Interviewer: How does a binder grip a helical surface where greasy side chains lie among polar and charged ones? The target is the putative ATP synthase B chain from Sulfurihydrogenibium.

Target sequence: MGRISSQILKELLDKIDRLVLEAQISEESYYLEDLGKLVNEIEGYLQNGLLDESSAKIILEKVQLISNIIQEKSNKIIKILEDKQKEEKLIQQAQKLLSEIV

Starting minibinder, 93 residues: SSKKMKKIEKRAKEAKKYADYLQKEYKKAKKKGDAKKLRKINKKTQELREEVEEILEEVEEEAEEDEDEEEEVPSFYIIAIQILLKLNAFFFL

Co-folded model of the target and the binder:
Amino acid sequence: MGRISSQILKELLDKIDRLVLEAQISEESYYLEDLGKLVNEIEGYLQNGLLDESSAKIILEKVQLISNIIQEKSNKIIKILEDKQKEEKLIQQAQKLLSEIV
Amino acid sequence: SSKKMKKIEKRAKEAKKYADYLQKEYKKAKKKGDAKKLRKINKKTQELREEVEEILEEVEEEAEEDEDEEEEVPSFYIIAIQILLKLNAFFFL
Repeated sequence: MGRISSQILKELLDKIDRLVLEAQISEESYYLEDLGKLVNEIEGYLQNGLLDESSAKIILEKVQLISNIIQEKSNKIIKILEDKQKEEKLIQQAQKLLSEIV
Repeated sequence: SSKKMKKIEKRAKEAKKYADYLQKEYKKAKKKGDAKKLRKINKKTQELREEVEEILEEVEEEAEEDEDEEEEVPSFYIIAIQILLKLNAFFFL
């Protein structure tokens, strides 16, 4: 008796599909607010036992897709941060060596 | 068998606890701006995503062998979604 309707499920899957596309295309983080809202919506359905097996499997497959995209974007951002921190250390070392020569 | 499914269930619950642990470590590393630690945590989140996929494969294989266990499969989909959503949320911590 407590299952989400097919229309609600379709609207949820459409939201996920749009987020996957936005995550693939956008370098901006605008989609993060929509992802947070989507996470809360899905967790609400889970806690209230509103997803049957087929719905849960379809949602899981789509969540795995966005999960892979998010992992790759996070790796890139952290790599940039790490490279900047290495560069800052090298600049500091060079400045220290120069001050010691004088 | 029920024994195999209980072992898989324990593994899934441990994976969920590990995701909670990684979230706490990610928050600390991000606050400090510790890029090396963040990269190490991201490598572990990738390994955890792969662990979730392995758990799901084992659940589906076990359910093919034992019709009574098929009723337990949806609970593993739910746990997997919970883990993956938590890992995805790190991005906006």

Designer: It has to cover hydrocarbon while leaving polar groups either water or a partner. Every structure and binding effect we discuss is computed, not measured.

Interviewer: Binder Arg39 forms a salt bridge with target Glu82, Val73 grazes target Glu53, and Ile81 nestles among target Leu46, Ala56, Ile59 and Leu60. Does Arg39Tyr + Val73Lys + Ile81Tyr make the association less stable?

Designer: Yes, it is predicted to be far less stable, so the starting design stays. No reliable bound arrangement emerges. Tyrosine may overcrowd the space around position 81, but the three changes cannot be separated.

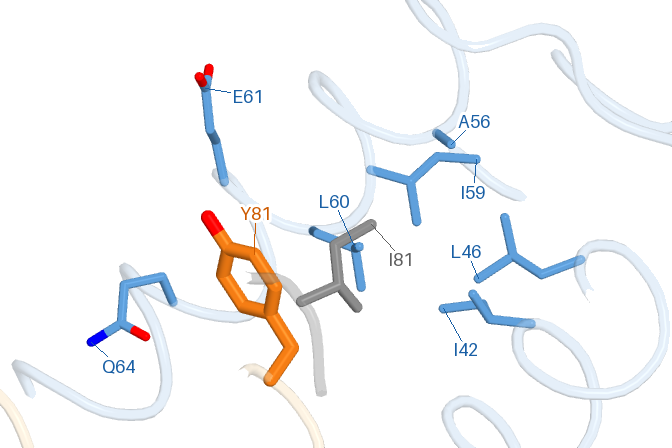
Ile81Tyr, with the old side chain gray, the new one orange, and target residues including Leu46, Ala56, Ile59 and Leu60 blue. Throughout, dashed lines are the polar contacts of just the one model drawn; the description keeps to bonds found in a majority of the models.

Interviewer: Binder Leu84 rests against target Val63 and Gln64. Would Leu84Ala bind any differently?

Designer: Yes, more weakly in the model, so leucine stays. Alanine only brushes target Leu60, Val63 and Ser67, and is probably too short to fill the space between the helices.

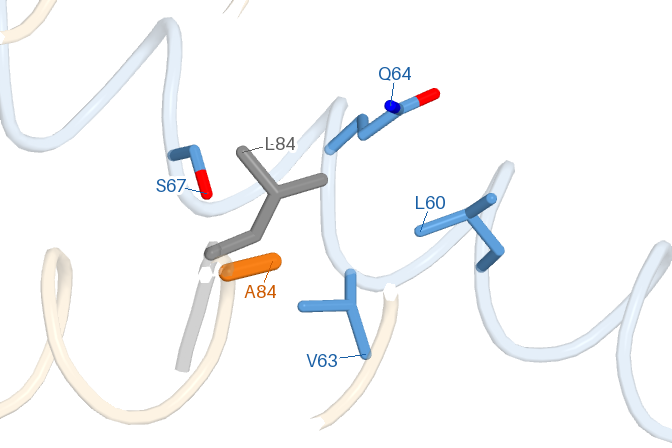
Leu84Ala beside target Leu60, Val63, Gln64 and Ser67.

Interviewer: On the binder's second helix, Arg49 hydrogen-bonds to target Ser67 and Gln71. Is Arg49Asp worth synthesizing for tighter binding?

Designer: No, it is expected to bind far worse. Aspartate keeps a bond to Gln71 but loses Ser67, and binder Asn42 and Thr45 lose their own bonds to Gln71. This polar patch seems to prefer a long hydrogen-bond donor to a short acid.

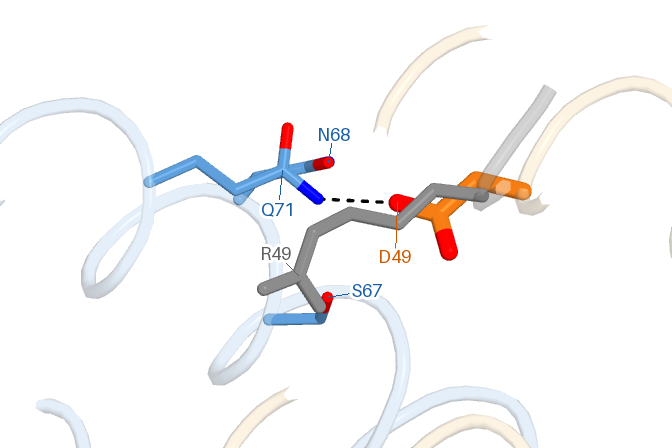
Arg49Asp with target Ser67, Asn68 and Gln71.

Interviewer: Binder Thr45 hydrogen-bonds to target Gln71. Gain, loss or no change from Thr45Tyr?

Designer: A predicted loss, so threonine stays. Tyrosine hardly meets Gln71, and binder Gln46 loses contact with it. The large ring may disturb how its neighbours sit.

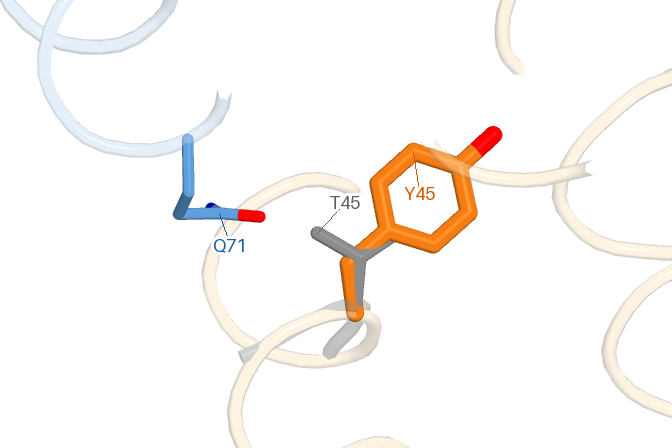
Thr45Tyr near target Gln71.

Interviewer: Pro74, in the binder's third helix, lies against target Glu53. Does Pro74His destabilize the complex?

Designer: No, the computed association becomes more stable, and this is now the working design. Histidine contacts target Asp52 and Glu53 and hydrogen-bonds to the backbone of target Leu51. Reaching that loop may help, as may simply replacing a rigid proline.

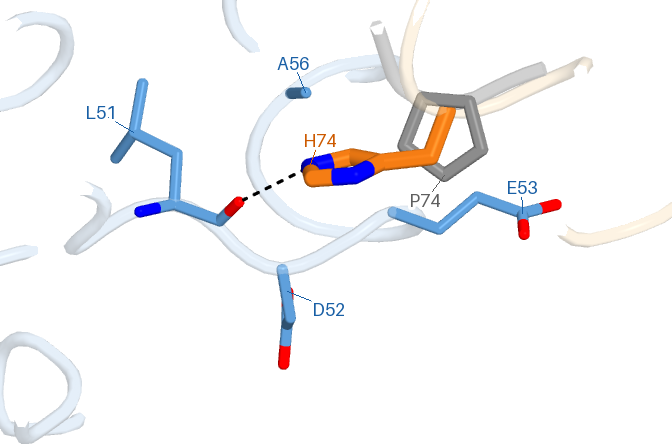
Pro74His with target Leu51, Asp52, Glu53 and Ala56.

Interviewer: Binder Leu87 has no lasting target contact. Would Leu87Tyr bind differently from the working design?

Designer: Yes, it is predicted to bind much more weakly, and is dropped. Tyrosine makes no lasting contact either, though hydrogen bonds shift elsewhere. The contacts don't explain a loss this large; perhaps the ring upsets the binder's own packing.

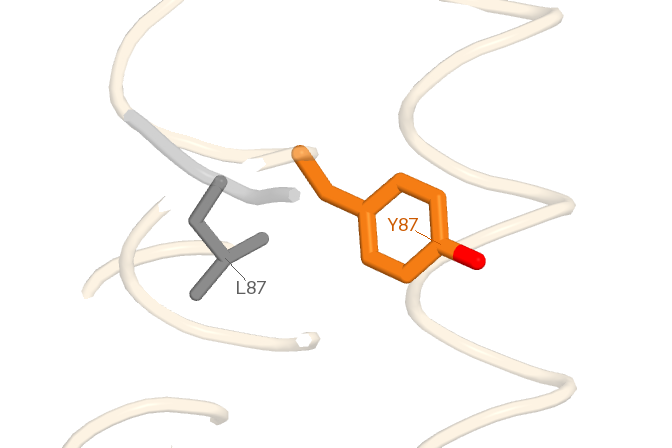
Leu87Tyr, with no target residue near enough to draw.

Interviewer: Back at binder Arg49, bonded to target Ser67 and Gln71, is Arg49Lys worth making for a tighter grip?

Designer: Probably not; predicted binding looks unchanged, so arginine stays. Lysine bonds to both the side chain and backbone of Ser67. Unlike aspartate, it remains a long, positive donor, which may be enough. Binder Thr45 loses its bond to Gln71 here too, suggesting that bond is dispensable.

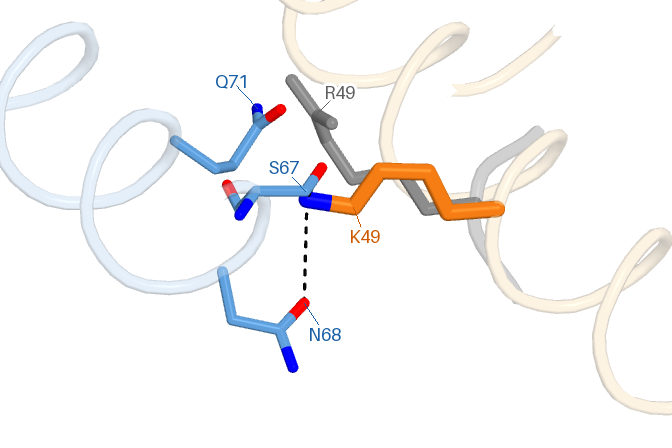
Arg49Lys facing target Ser67, Asn68 and Gln71.

Interviewer: Binder Glu60 just grazes target Lys57. Gain, loss or no change from Glu60Trp?

Designer: No change is predicted, and glutamate stays. Tryptophan finds no steady partner, and a large hydrophobic surface presumably adds little unless it is buried.

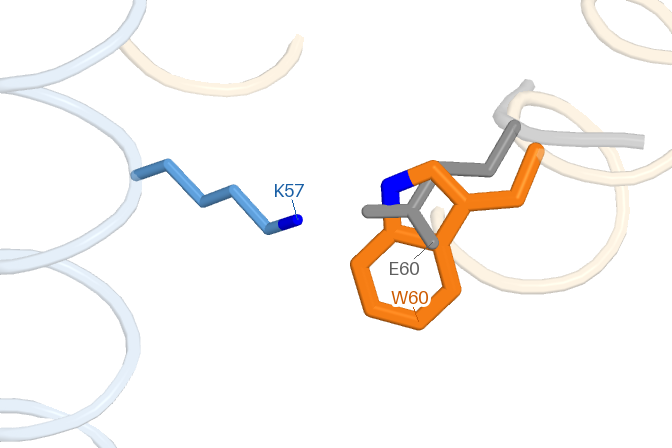
Glu60Trp near target Lys57.

Interviewer: Binder Thr45 bonds to target Gln71, Ala89 has no steady contact, and Phe91 lies against target Leu32, Ser74 and Ile77. Does Thr45Ile + Ala89Lys + Phe91Val make the association less stable?

Designer: No, modelled stability is about the same, and none is kept. Ile45 only skims Gln71, Lys89 touches target Val39 and forms a salt bridge with target Glu43, and Val91 meets target Leu32 and Ile70. Gains and losses may cancel.

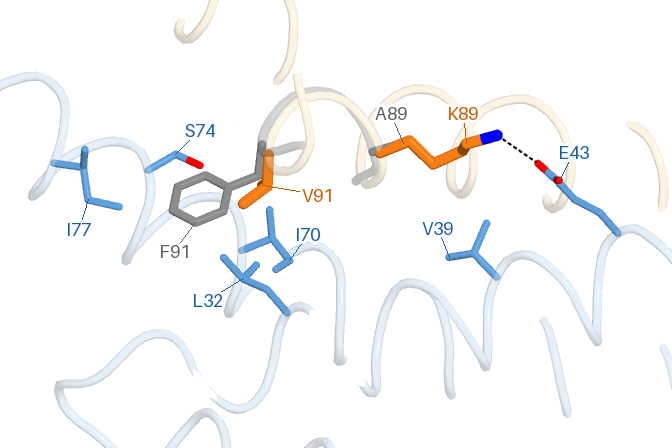
Phe91Val and Ala89Lys with target Leu32, Val39, Glu43, Ile70, Ser74 and Ile77.

Interviewer: Binder Tyr26 brushes target Ser74 and Ile78, Asn88 hydrogen-bonds to target Ser67, and Ala89 still lacks a partner. Would Tyr26Phe + Asn88Leu + Ala89Lys alter binding?

Designer: Yes, predicted binding is stronger, and all three join the working design. Phe26 has no steady target contact. Leu88 settles against target Leu35, Val39, Ser67 and Ile70, while Lys89 again meets target Val39 and pairs with Glu43. Leucine plausibly suits those mostly greasy surroundings better than asparagine, but no change is isolated, so the credit goes to the set.

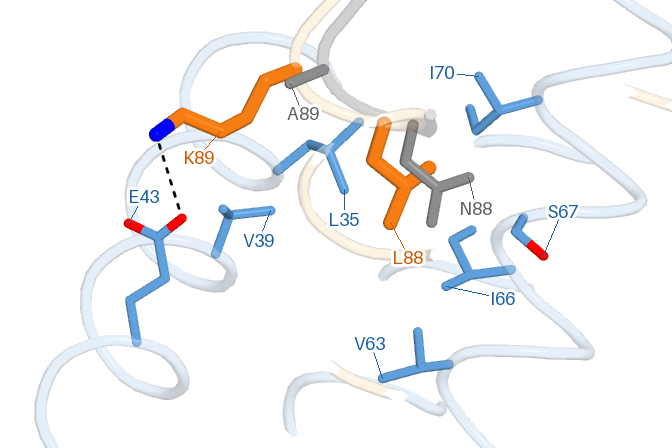
Asn88Leu and Ala89Lys among target residues including Leu35, Val39, Glu43, Ser67 and Ile70.

Interviewer: Binder Leu38 touches target Ile78, Arg49 now lies along target Ser67, Asn68 and Gln71, and His74 meets target Leu51, Asp52 and Glu53. Is Leu38Ile + Arg49Trp + His74Gln worth synthesizing for tighter binding?

Designer: No, it is predicted to bind far worse. Ile38 and Gln74 preserve their predecessors' contacts, whereas Trp49 leaves the polar patch for target Leu60 and Gln64, and binder Asn42 and Thr45 lose their bonds to Gln71. That echoes Arg49Asp, making tryptophan the likeliest cause, though it is not isolated.

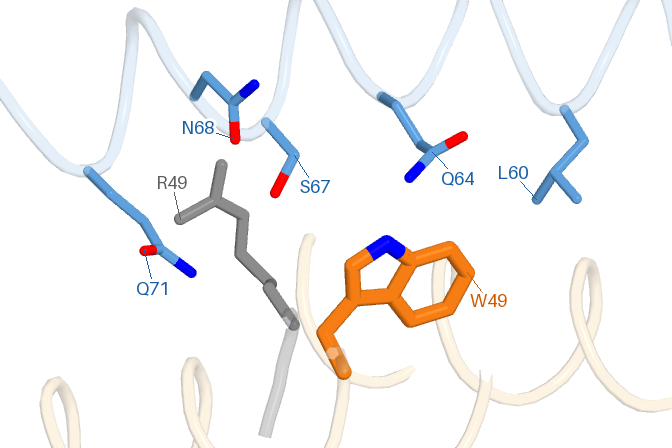
Arg49Trp with target Leu60, Gln64, Ser67, Asn68 and Gln71.

Interviewer: Binder Leu85 sits among target Val39, Ile42, Glu43 and Val63. Gain, loss or no change from Leu85Arg?

Designer: A large predicted loss, so leucine stays. Arginine gains a hydrogen bond to target Asn40 and a salt bridge with Glu43, but leaves Ile42 and Val63. Those polar links apparently cannot repay the lost hydrophobic packing.

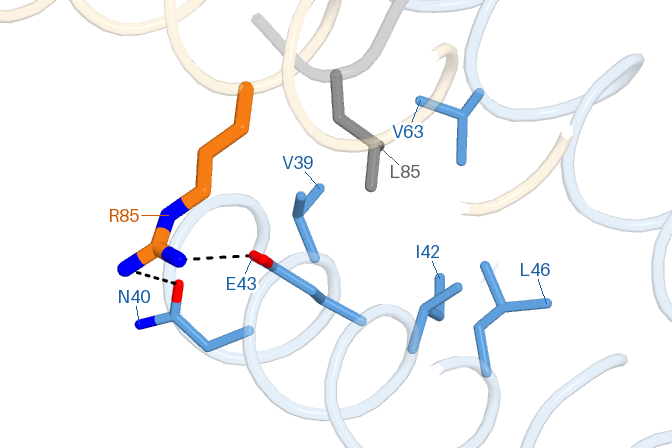
Leu85Arg among target Val39, Asn40, Ile42, Glu43, Leu46 and Val63.

Interviewer: Asp34, in a binder loop, scarcely reaches target Gln85. Does Asp34Ile weaken the association?

Designer: No, computed stability is about the same, and aspartate stays. Isoleucine makes equally slight contact, so side-chain chemistry probably matters little at this edge.

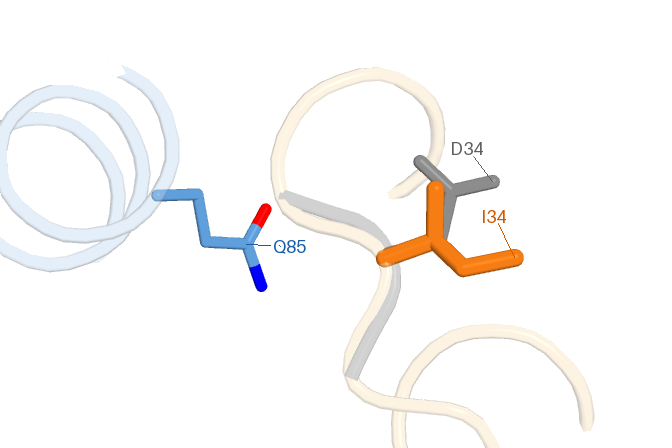
Asp34Ile near target Gln85.

Interviewer: Binder Ala35 touches target Leu81 and Glu82 and has a backbone hydrogen bond with target Gln85. Would Ala35Arg bind any differently?

Designer: No, essentially no differently in the prediction, so alanine stays. Arginine keeps only the Glu82 contact, and binder Gly33 also loses its bond to Gln85. These peripheral contacts may be easily replaced by water.

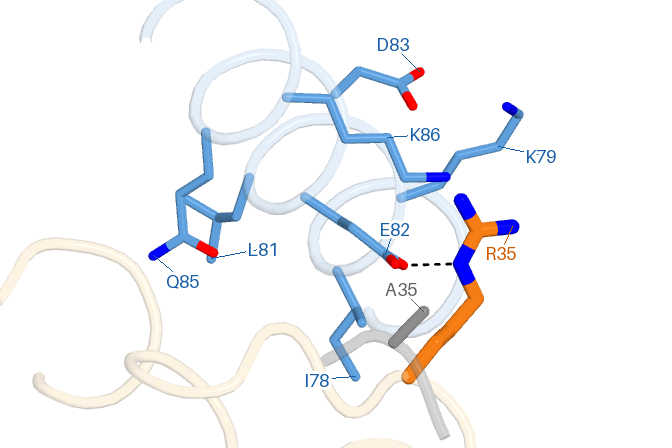
Ala35Arg with target residues including Leu81, Glu82 and Gln85.

Interviewer: Binder Arg49 bonds to target Asn68, Val73 grazes target Glu53, and His74 bonds to the backbone of target Leu51. Is Arg49Lys + Val73Leu + His74Leu worth making to tighten binding?

Designer: Probably not; modelled binding looks unchanged, and the working design stands. Lys49 bonds to target Ser67 and Asn68, Leu73 rests on Glu53, and Leu74 only skims the target loop. Either histidine's bond is not essential or the other changes compensate.

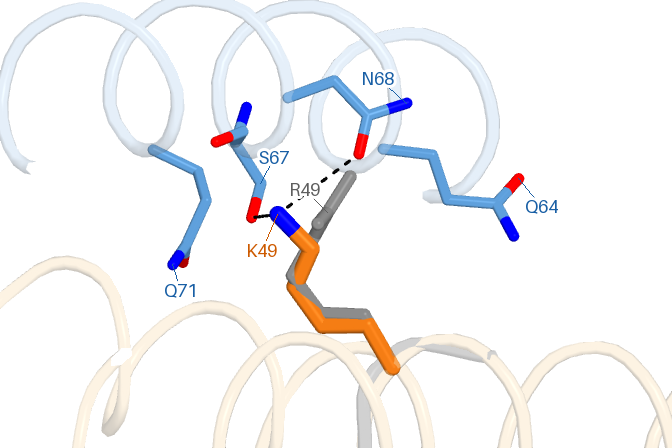
Arg49Lys beside target Gln64, Ser67, Asn68 and Gln71.

Interviewer: Binder Ala35 meets target Leu81, Glu82 and Gln85, Glu60 brushes target Lys57, and Tyr77 covers target Glu53, Ala56, Lys57 and Leu60. Gain, loss or no change from Ala35Val + Glu60Asp + Tyr77Met?

Designer: No change in predicted binding, so none is kept. Val35 touches the same residues without the backbone bond, Asp60 has no steady partner, and Met77 covers the same patch as tyrosine. Coverage may matter more there than an aromatic ring.

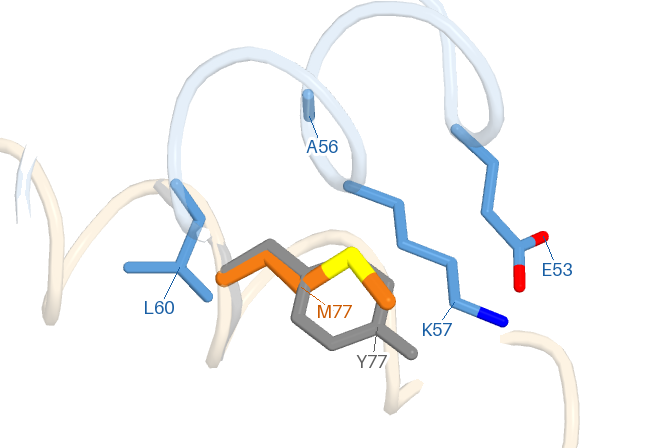
Tyr77Met against target Glu53, Ala56, Lys57 and Leu60.

Interviewer: Which design comes out best overall?

Designer: The one carrying Tyr26Phe + Pro74His + Asn88Leu + Ala89Lys. It is predicted to bind far better than the start, with a confidently modelled interface.

Final sequence: SSKKMKKIEKRAKEAKKYADYLQKEFKKAKKKGDAKKLRKINKKTQELREEVEEILEEVEEEAEEDEDEEEEVHSFYIIAIQILLKLLKFFFL

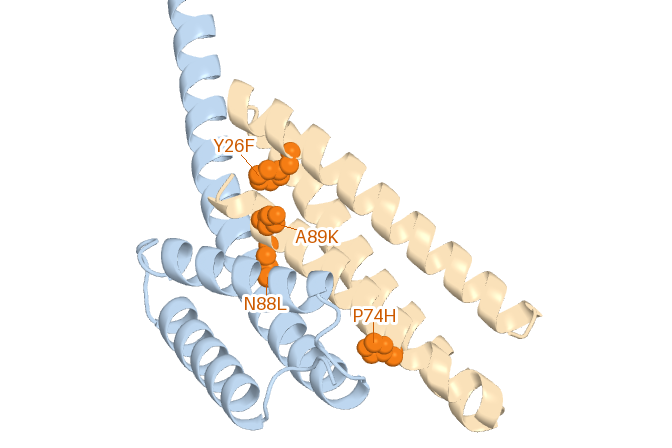
The final complex, with the target pale blue, the binder pale orange, and side chains that differ from the start as orange spheres.

Interviewer: What does this target want from a binder?

Designer: The predictions favor a hydrophobic face on the binder's third helix, with aliphatic side chains at Ile81, Leu84, Leu85 and Leu88, flanked by Tyr77, Phe91 and Phe92. At its borders they favor His74 by the target loop and Lys89 beside target Glu43, although Leu88 and Lys89 show a benefit only as a set with Phe26. On the second helix, they favor a long, positive donor at 49, arginine or lysine, while binder Asn42 bonds to target Gln71, Ser74 and Asn75.

They disfavor shrinking binder Leu84, putting arginine at 85 or aspartate at 49, and placing tyrosine at 45 or 87. Large rings at 49 and 81 are suspect too, though seen only in combinations. The changes at peripheral positions 34, 35 and 60 leave predicted binding about the same, so the priority is a close hydrophobic fit with hydrogen-bonding partners alongside it.